User: How does an antibody grip a surface that mixes acidic, basic and greasy side chains, where burying a charge without a partner is costly? The target is a SEC-C domain-containing protein from Planctomycetota.

Target: MTALSRGYVWSQGVPMGLYTRQKIENWVSDFCGSDAVLSLSTGIREYAPELLTTFLVAACEARDVEPEEIEEPDLKPALLKLARLQLPASVKLEVPALCGEMLADLESQGRLSGGRVLGAYVRALKEAFAEDASGKPKPITRPGSRIGRNDPCPCGSGRKYKKCCGND

Starting Fv: VH: QVQLKESGPGLVAPSQSLSITCTVSGFPIALRYFHWVRQPPGKGLEWLGIIEHDGDTDYDSALMSRLSISKDNSKSQVFLKMNSLQSTDTAMYYCASGLAFDPIGMDYWGQGTLVTVSA VL: DVLMTQTPLSLPVSLGDQASISCRSSQILVDSNGKTYLEWYLQKPGQSPKLLIYKVSRRFSGVPDRFSGSGSGTDFTLKISGVEAEDLGVYYCFQITHSPYTFGGGTQLEIK

The two are predicted to dock like this:
């Protein structure tokens, strides 16, 4: 890993989006190696590095922002994606708390302004997370948009809707 | 610390079936999707199919009638089966993974296992 | 299915040169959310492929900044500013926007 030091002059720091994944991974590794994780059960700790990476990546993806720029509207969609993972039920119960602790830790490390408030918001989503984790049906159906995820995509590709036009 | 390792039969006769196991260590496979990719000797990479974190699958159009991908989360293993082998199925076979809901396709790759289809 | 066409098939360079590799798709690689999932991989001799670039232009962890990706729609480019010996191998573009996912045919970067 030698090219990052090759004499570039960064007038405003690291360019946006170029090394975002490495930054997220480093921040998650710092958290998972710290005392902050000790408030959580040992069962979630083996999942925590990839759960938190998924959470932060998903939170950044919607608006293409850096993790320092995460805002409240980014958090609920990211958290609810984790509800769909095939995790042990006891691990799922702790996911909102895990993600909330991560956000609070990011503020304490000077990495995310407002991280404690954002963390509290995420913890408050426990009921919404539990409902989505139970697999409850989506409540709203639009006229003409009743294409199942595994149905042929209407674009004519012959692929499942979820793998083509329905992929978010 | 994260490792994917393919284990396959090496030499297989034509018309027989191929079974390859990808054994995963260093992370829970419940959080990941897995691709199978092959490379015939001296040729390019060919995508074969994917199994998502929830077990849903999709395959290359030309090969889908002969392919089956499955997994066992408790054993941290992902499986590829291919039926009706021909000499053109001779290739290095790779498993590769990505994190669920990640914009990245394949951030980890196995070392590959060579399968030769010969009479 | 999406056909991915890479040019050139072989690219001889001198060390220190800039290299440019083109990847063209038969379909627009923008999904319904406006996102493009176009990737570049390097396979060095005797090794598994390694991710270099994802989402058109984002470098993966540890990838030197001499690698840059660009493009939109159906036309994508990987550039290497100041080719080093460790950059030699075969480069593949890969689209993961539309299933079934597809690789380009590869471009071999080699020393003159």
């Amino acid at each position: 890993m030698t090219a990052l030091s090759r004499g570039y002059v960064w007038s405003q720091g690291v360019p946006m989006g170029l090394y975002t994944r490495q930054k997220i991974e480093n921040w998650v590794s710092d958290f998972c190696g710290s005392d902050a994780v000790l408030s959580l059960s040992t069962g979630i700790r083996e999942y925590a590095p990839e759960l938190l990476t998924t959470f932060l990546v998903a939170a950044c993806e919607a608006r293409d922002v850096e993790p320092e720029e995460i805002e409240e509207p980014d958090l609920k969609p990211a958290l609810l994606k984790l509800a769909r993972l095939q995790l042990p039920a006891s691990v799922k119960l702790e996911v909102p708390a895990l993600c909330g602790e991560m956000l609070a830790d990011l503020e304490s490390q000077g990495r995310l302004s407002g991280g404690r408030v954002l963390g509290a918001y995420v913890r408050a989503l426990k009921e919404a997370f539990a409902e989505d984790a139970s697999g409850k049906p989506k409540p709203i159906t639009r006229p003409g948009s009743r294409i199942g995820r595994n149905d042929p995509c209407p674009c004519g590709s012959g692929r499942k809707y979820k793998k083509c036009c329905g992929n978010d | 610390q994260v490792q994917l390792k393919e284990s396959g039969p090496g030499l297989v006769a034509p018309s027989q079936s191929l079974s390859i196991t990808c054994t995963v260590s260093g992370f829970p496979i419940a959080l990941r999707y897995f691709h199978w990719v092959r490379q015939p000797p001296g040729k390019g990479l060919e995508w074969l199919g994917i199994i998502e974190h929830d077990g849903d699958t999709d395959y290359d159009s030309a090969l889908m009638s002969r392919l089956s991908i499955s997994k066992d989360n408790s054993k941290s293993q992902v499986f590829l089966k291919m039926n009706s082998l021909q000499s053109t199925d001779t290739a290095m076979y790779y498993c590769a993974s990505g994190l669920a809901f990640d914009p990245i396709g394949m951030d980890y790759w196995g070392q590959g296992t060579l399968v030769t289809v010969s009479a | 299915d999406v056909l991915m066409t890479q040019t050139p098939l072989s690219l001889p360079v001198s060390l220190g040169d800039q290299a440019s590799i083109s990847c063209r798709s038969s379909q627009i690689l923008v999904d319904s959310n406006g996102k493009t999932y176009l990737e570049w991989y390097l396979q060095k001799p005797g090794q598994s492929p390694k991710l270099l670039i994802y989402k058109v232009s984002r470098r993966f962890s540890g990838v030197p900044d001499r690698f840059s990706g660009s493009g939109s729609g159906t036309d994508f480019t990987l550039k290497i500013s100041g080719v080093e010996a460790e950059d030699l191998g075969v480069y593949y573009c890969f689209q993961i926007t539309h299933s079934p996912y597809t690789f380009g045919g590869g471009t071999q970067l080699e020393i003159k």

Advisor: It has to pair the charges while fitting the nonpolar patches between them. All structures and outcomes here are computed, not measured. Numbering is sequential along each chain; binder residues are marked VH or VL, and unmarked residues are the target's. Each trial is compared with the template, the best design so far.

User: What is the expected outcome of VH A30->V + VH R32->L?

Advisor: Probably much weaker binding. In CDR-H1, VH A30 grazes L85 and Q86, while VH R32 forms a salt bridge with E50 despite lying near R21. The variant has no reliable placement. Leucine cannot pair with E50, a plausible cost, though valine may contribute.

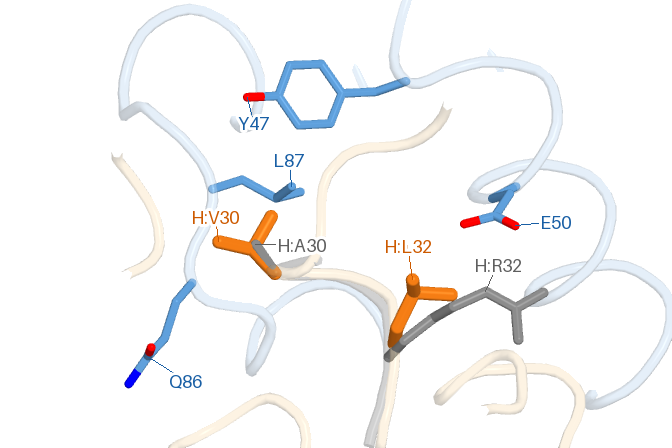
VH A30->V + VH R32->L overlaid on the template's pose near Y47, E50, Q86 and L87, with old side chains gray, new ones orange and target residues blue. The close-ups each come from a single predicted structure, whose polar contacts are dashed; a bond that most other predictions lack is treated as absent in the text.

User: Give a verdict on VH F101->L + VL R59->S: tighter, looser or the same?

Advisor: Far looser, by prediction. Leucine in CDR-H3 still meets K81 and L85, but serine in CDR-L2 only rests against L18, giving up arginine's backbone hydrogen bond there and its packing on Y19. The binder shifts, and VH L99 leaves T53 and T54. Both smaller side chains may fill their sites less well.

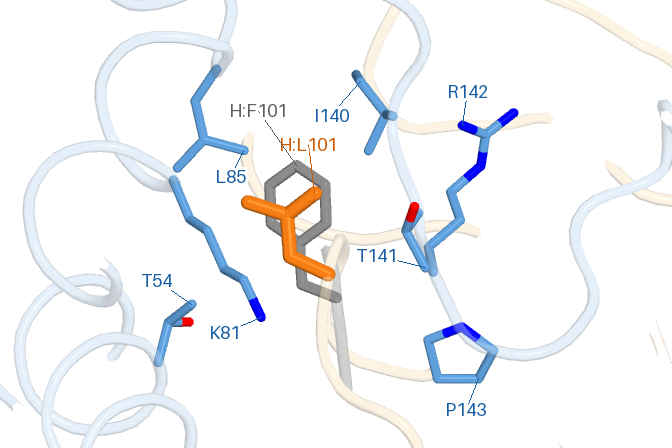
VH F101->L with T54, K81 and L85.

User: What's the outcome of VH P103->I + VL Y37->W?

Advisor: A large predicted reduction. VH P103 lies against E61, which VL Y37 just brushes, and the variant finds no dependable pose. Added bulk may crowd this spot, or CDR-H3 may need proline's rigidity.

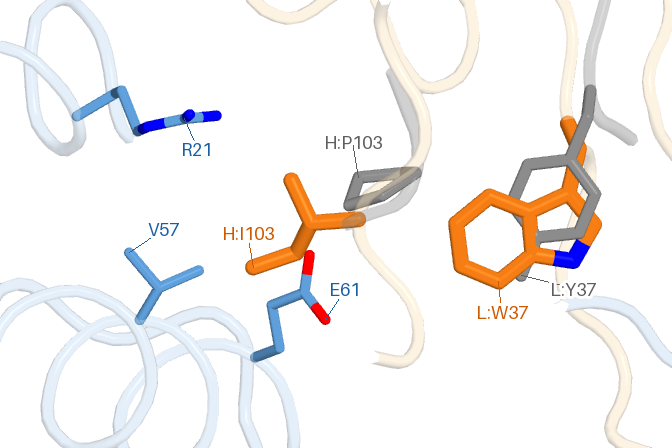
VH P103->I + VL Y37->W with R21, V57 and E61.

User: Following VH L99->K + VL Y101->Q, how does the binder compare with the template?

Advisor: It is predicted to bind far worse, with no clear docking position. VH L99 nestles against E50, T53 and T54, whereas VL Y101 hardly reaches K163. Lysine might seem suited to E50, but partly burying its charge could cost more than pairing repays.

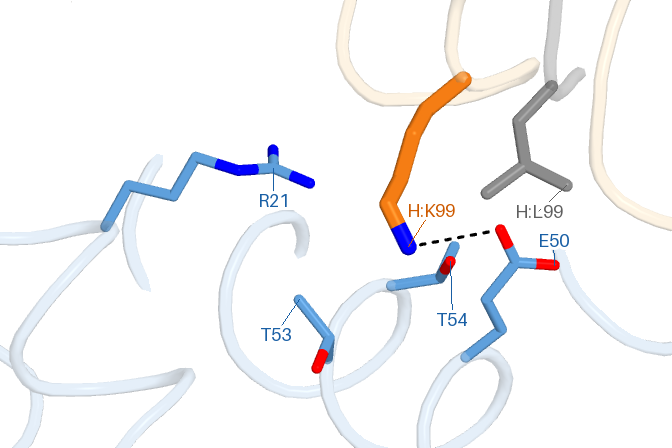
VH L99->K with R21, E50, T53 and T54.

User: How would you describe the impact of VH P28->H + VL K35->H?

Advisor: Strongly negative, the predictions suggest. VH P28 sits against the Y47 ring, and VL K35 hydrogen-bonds to the E61 backbone. The variant's pose is uncertain. Histidine offers neither proline's constraint nor lysine's reach and dependable charge, so either mutation could be responsible.

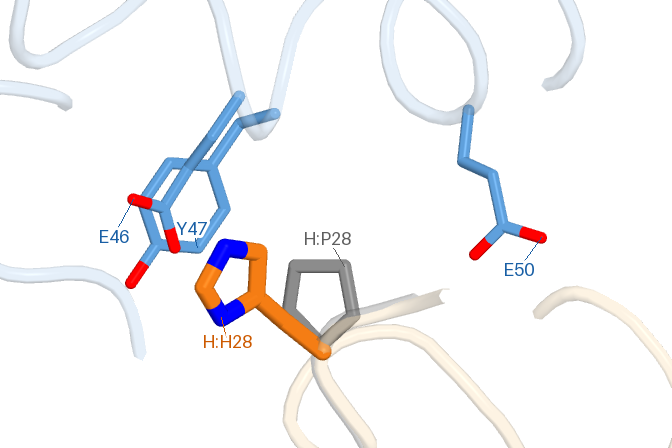
VH P28->H overlaid on the template's pose near E46, Y47 and E50.

User: Tell me if VH G55->D + VL R59->L compromises binding.

Advisor: It doesn't; predicted binding strengthens. VL L59 keeps the backbone bond to L18 and packs against both L18 and Y19, where arginine packed only on Y19. This patch seems to suit a substantial nonpolar side chain, which serine lacks. VH D55 gains light contact with Q86 and may help, although VH T57 loses its bond to K160. Both mutations enter the template.

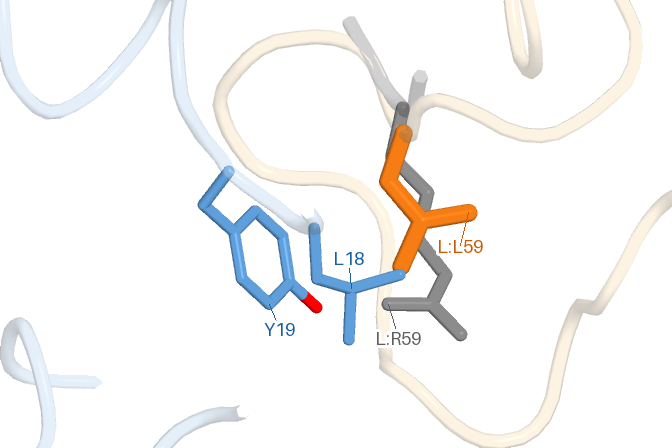
VL R59->L with L18 and Y19.

User: What do you expect from VH F101->L + VL S61->P?

Advisor: Probably much diminished binding. Leucine trades L85 for T54 while keeping K81. Proline touches R21 and Q22 but lacks the hydroxyl for serine's hydrogen bond to E25. The pose moves, and VL V63 and VL D65 lose their bonds to Y19, perhaps because proline distorts the nearby backbone.

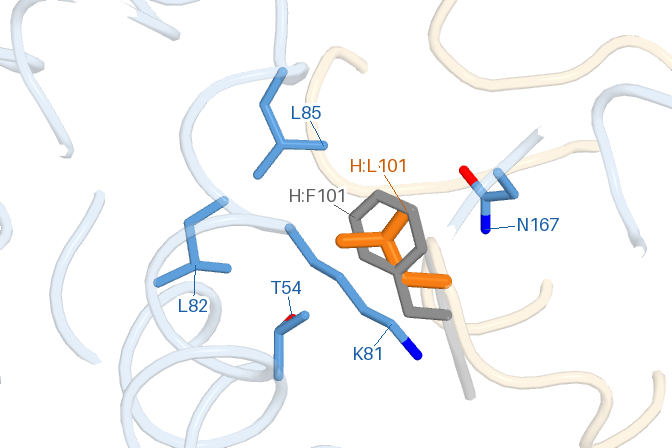
VH F101->L with T54, K81 and L85.

User: Is VH Y33->D + VL R58->K tighter, looser or the same?

Advisor: Tighter, as modelled. VL R58 pairs with D64; lysine instead pairs with E66 and hydrogen-bonds to T20 and the G17 backbone. Its compact charged tip may fit this polar site better. Neither residue at VH 33 makes steady target contact, so any effect there is probably indirect. Although salt bridges to R149 and K160 disappear elsewhere, both mutations carry forward.

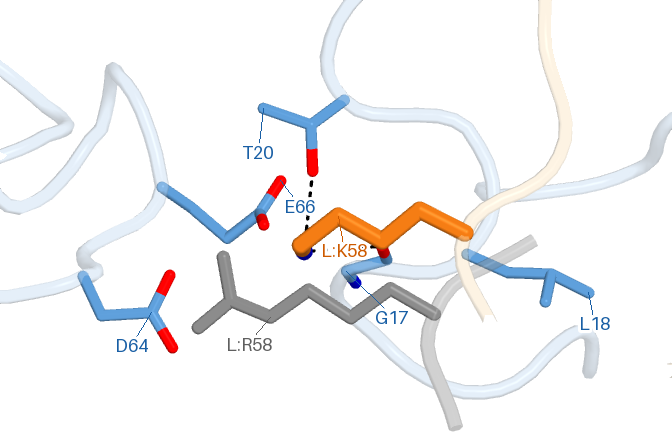
VL R58->K with G17, T20, D64 and E66.

User: What's the outcome of VH P28->V + VH F101->E?

Advisor: A steep drop in predicted binding, with no trustworthy pose. In this template, VH P28 touches E46 and Y47, and VH F101 lies across K81, R84 and L85. Basic neighbours might seem to invite glutamate, but the ring probably uses their hydrocarbon stems and the leucine. Losing proline may also matter.

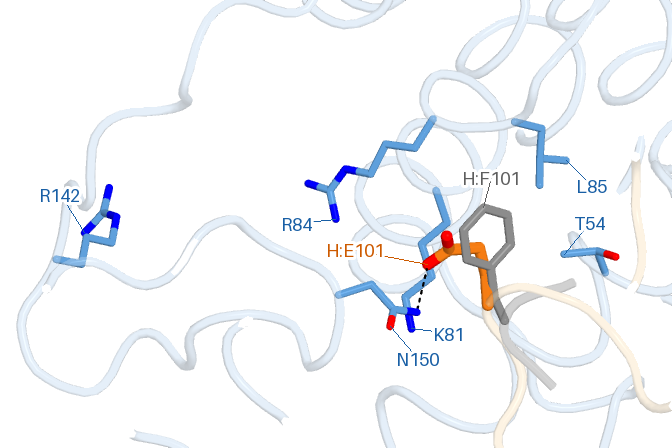
VH F101->E with K81, R84 and L85.

User: How does VH G105->S + VL N33->K compare with the template?

Advisor: It is expected to bind better. In CDR-L1, asparagine has no steady partner, whereas lysine reaches the target's tail, hydrogen-bonding to the N167 backbone and resting against D168. Length and positive charge plausibly suit that acidic end. VL K35 also gains a salt bridge with D64. VH 105 stays without steady contact, so serine's contribution is unclear. The template takes both.

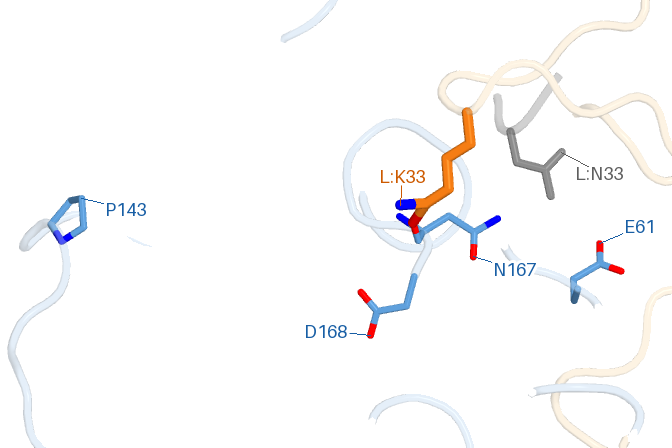
VL N33->K with N167 and D168.

User: What is the impact of VH P28->L + VH I104->R?

Advisor: Very negative, most likely. Leucine keeps Y47 and adds E46. Arginine retains isoleucine's contact with R21 and pairs with E25, but brings positive charge close to R6 and R21. The binder shifts, losing contacts including VH L31 with Y47. Repulsion may outweigh the new salt bridge, though proline is lost here too.

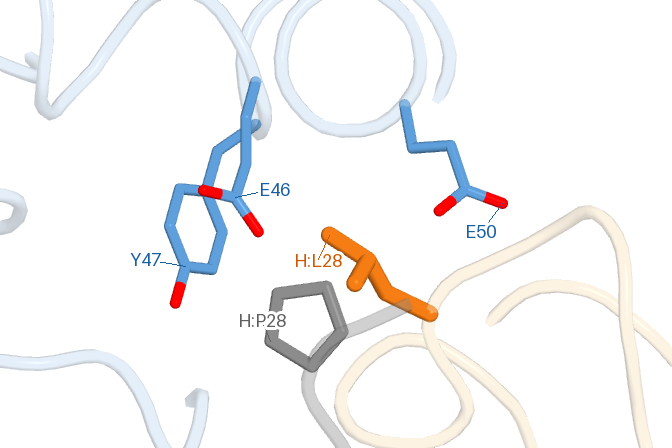
VH P28->L with E46, Y47 and E50.

User: Does VH T57->W + VH D58->N compromise binding?

Advisor: No, predicted binding is about the same. In CDR-H2, tryptophan exchanges a backbone bond to K160 for packing on P143, and asparagine drops aspartate's faint K160 contact. The pose shifts, breaking salt bridges to R149 and K163. New packing may offset those losses, and the template stays.

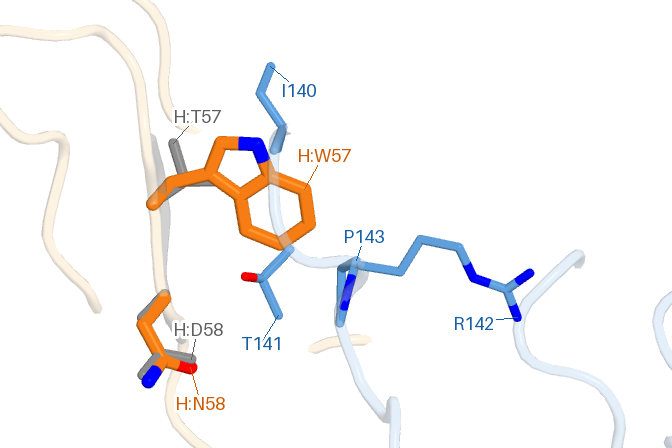
VH T57->W + VH D58->N near R142 and P143, with the template overlaid on the new pose.

User: What is the expected outcome of VL S32->M + VL S61->R?

Advisor: Probably unchanged binding. Methionine swaps a hydrogen bond to the C164 backbone for packing on C155 and C165. Arginine turns the E25 hydrogen bond into a salt bridge but loses the bond to the Q22 backbone. These look like even trades, and neither is kept.

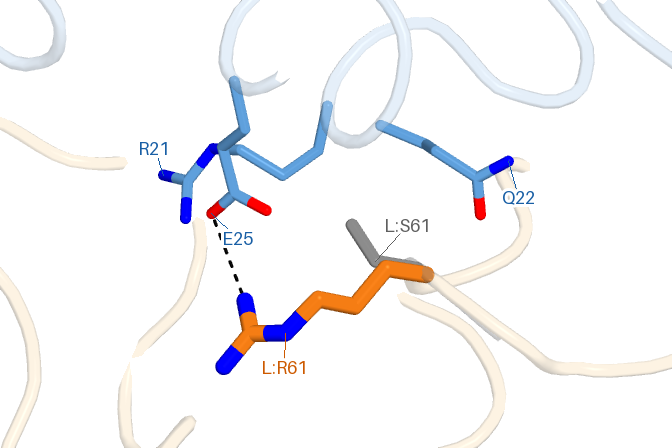
VL S61->R with R21, Q22 and E25.

User: Give a verdict on VH F27->Y + VH F101->Q.

Advisor: Looser, by prediction. Tyrosine preserves the packing on E50, while glutamine keeps K81 but loses L85. VH P103 also leaves E61. The missing ring at VH 101 is the likelier cause, though it never changes alone.

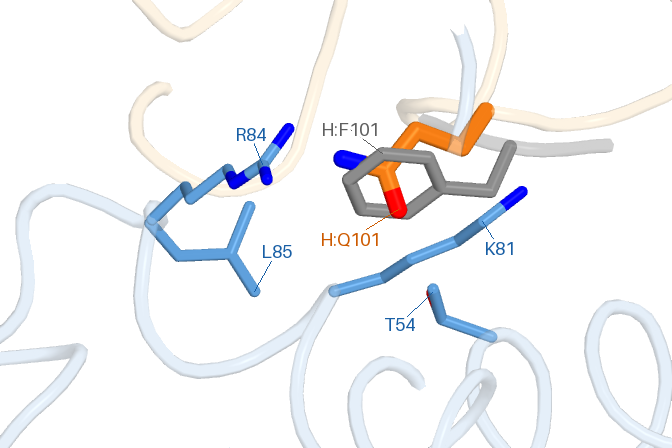
VH F101->Q with K81, R84 and L85.

User: Which design is best overall?

Advisor: The one carrying VH Y33->D + VH G55->D + VH G105->S + VL N33->K + VL R58->K + VL R59->L. It is predicted to bind far better than the start, with a confidently modelled interface.

Best design: VH: QVQLKESGPGLVAPSQSLSITCTVSGFPIALRDFHWVRQPPGKGLEWLGIIEHDDDTDYDSALMSRLSISKDNSKSQVFLKMNSLQSTDTAMYYCASGLAFDPISMDYWGQGTLVTVSA VL: DVLMTQTPLSLPVSLGDQASISCRSSQILVDSKGKTYLEWYLQKPGQSPKLLIYKVSKLFSGVPDRFSGSGSGTDFTLKISGVEAEDLGVYYCFQITHSPYTFGGGTQLEIK

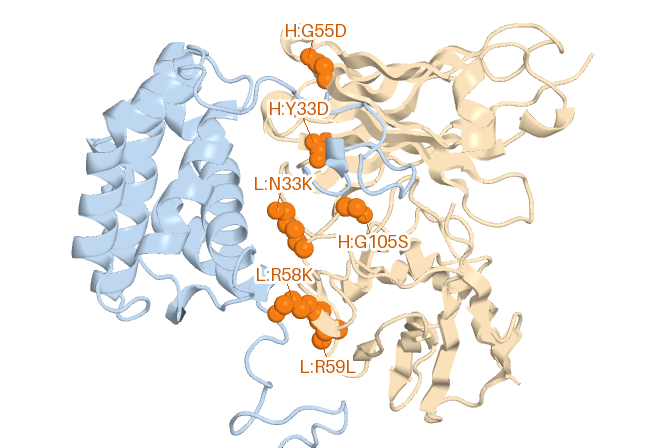
The final complex, with the target pale blue, the binder pale orange and side chains that differ from the start as orange spheres.

User: What does this target want from a binder?

Advisor: The predictions favor nonpolar packing on its helices: VH P28 and VH L31 at Y47, VH L99 at E50 and T53, an aromatic VH F101 at K81 and L85, and a compact VH P103 at V57 and E61. VL L59 covers the L18 and Y19 loop.

Around these, they favor matched charges. VH R32 meets E50, VH D102 and VH D107 meet R21, and CDR-H2 acids face R149, K162 and K163. Lysines at VL 35, 55 and 58 serve E61, D64 and E66, while VL K33 reaches the tail. VL 61 accepts serine or arginine beside E25.

Since mutations come in pairs, individual blame is tentative. Still, the predictions argue against replacing VH F101 or either of those VH prolines, removing the charge at VH 32, adding positive charge at VH 99 or VH 104, and placing serine at VL 59 or proline at VL 61.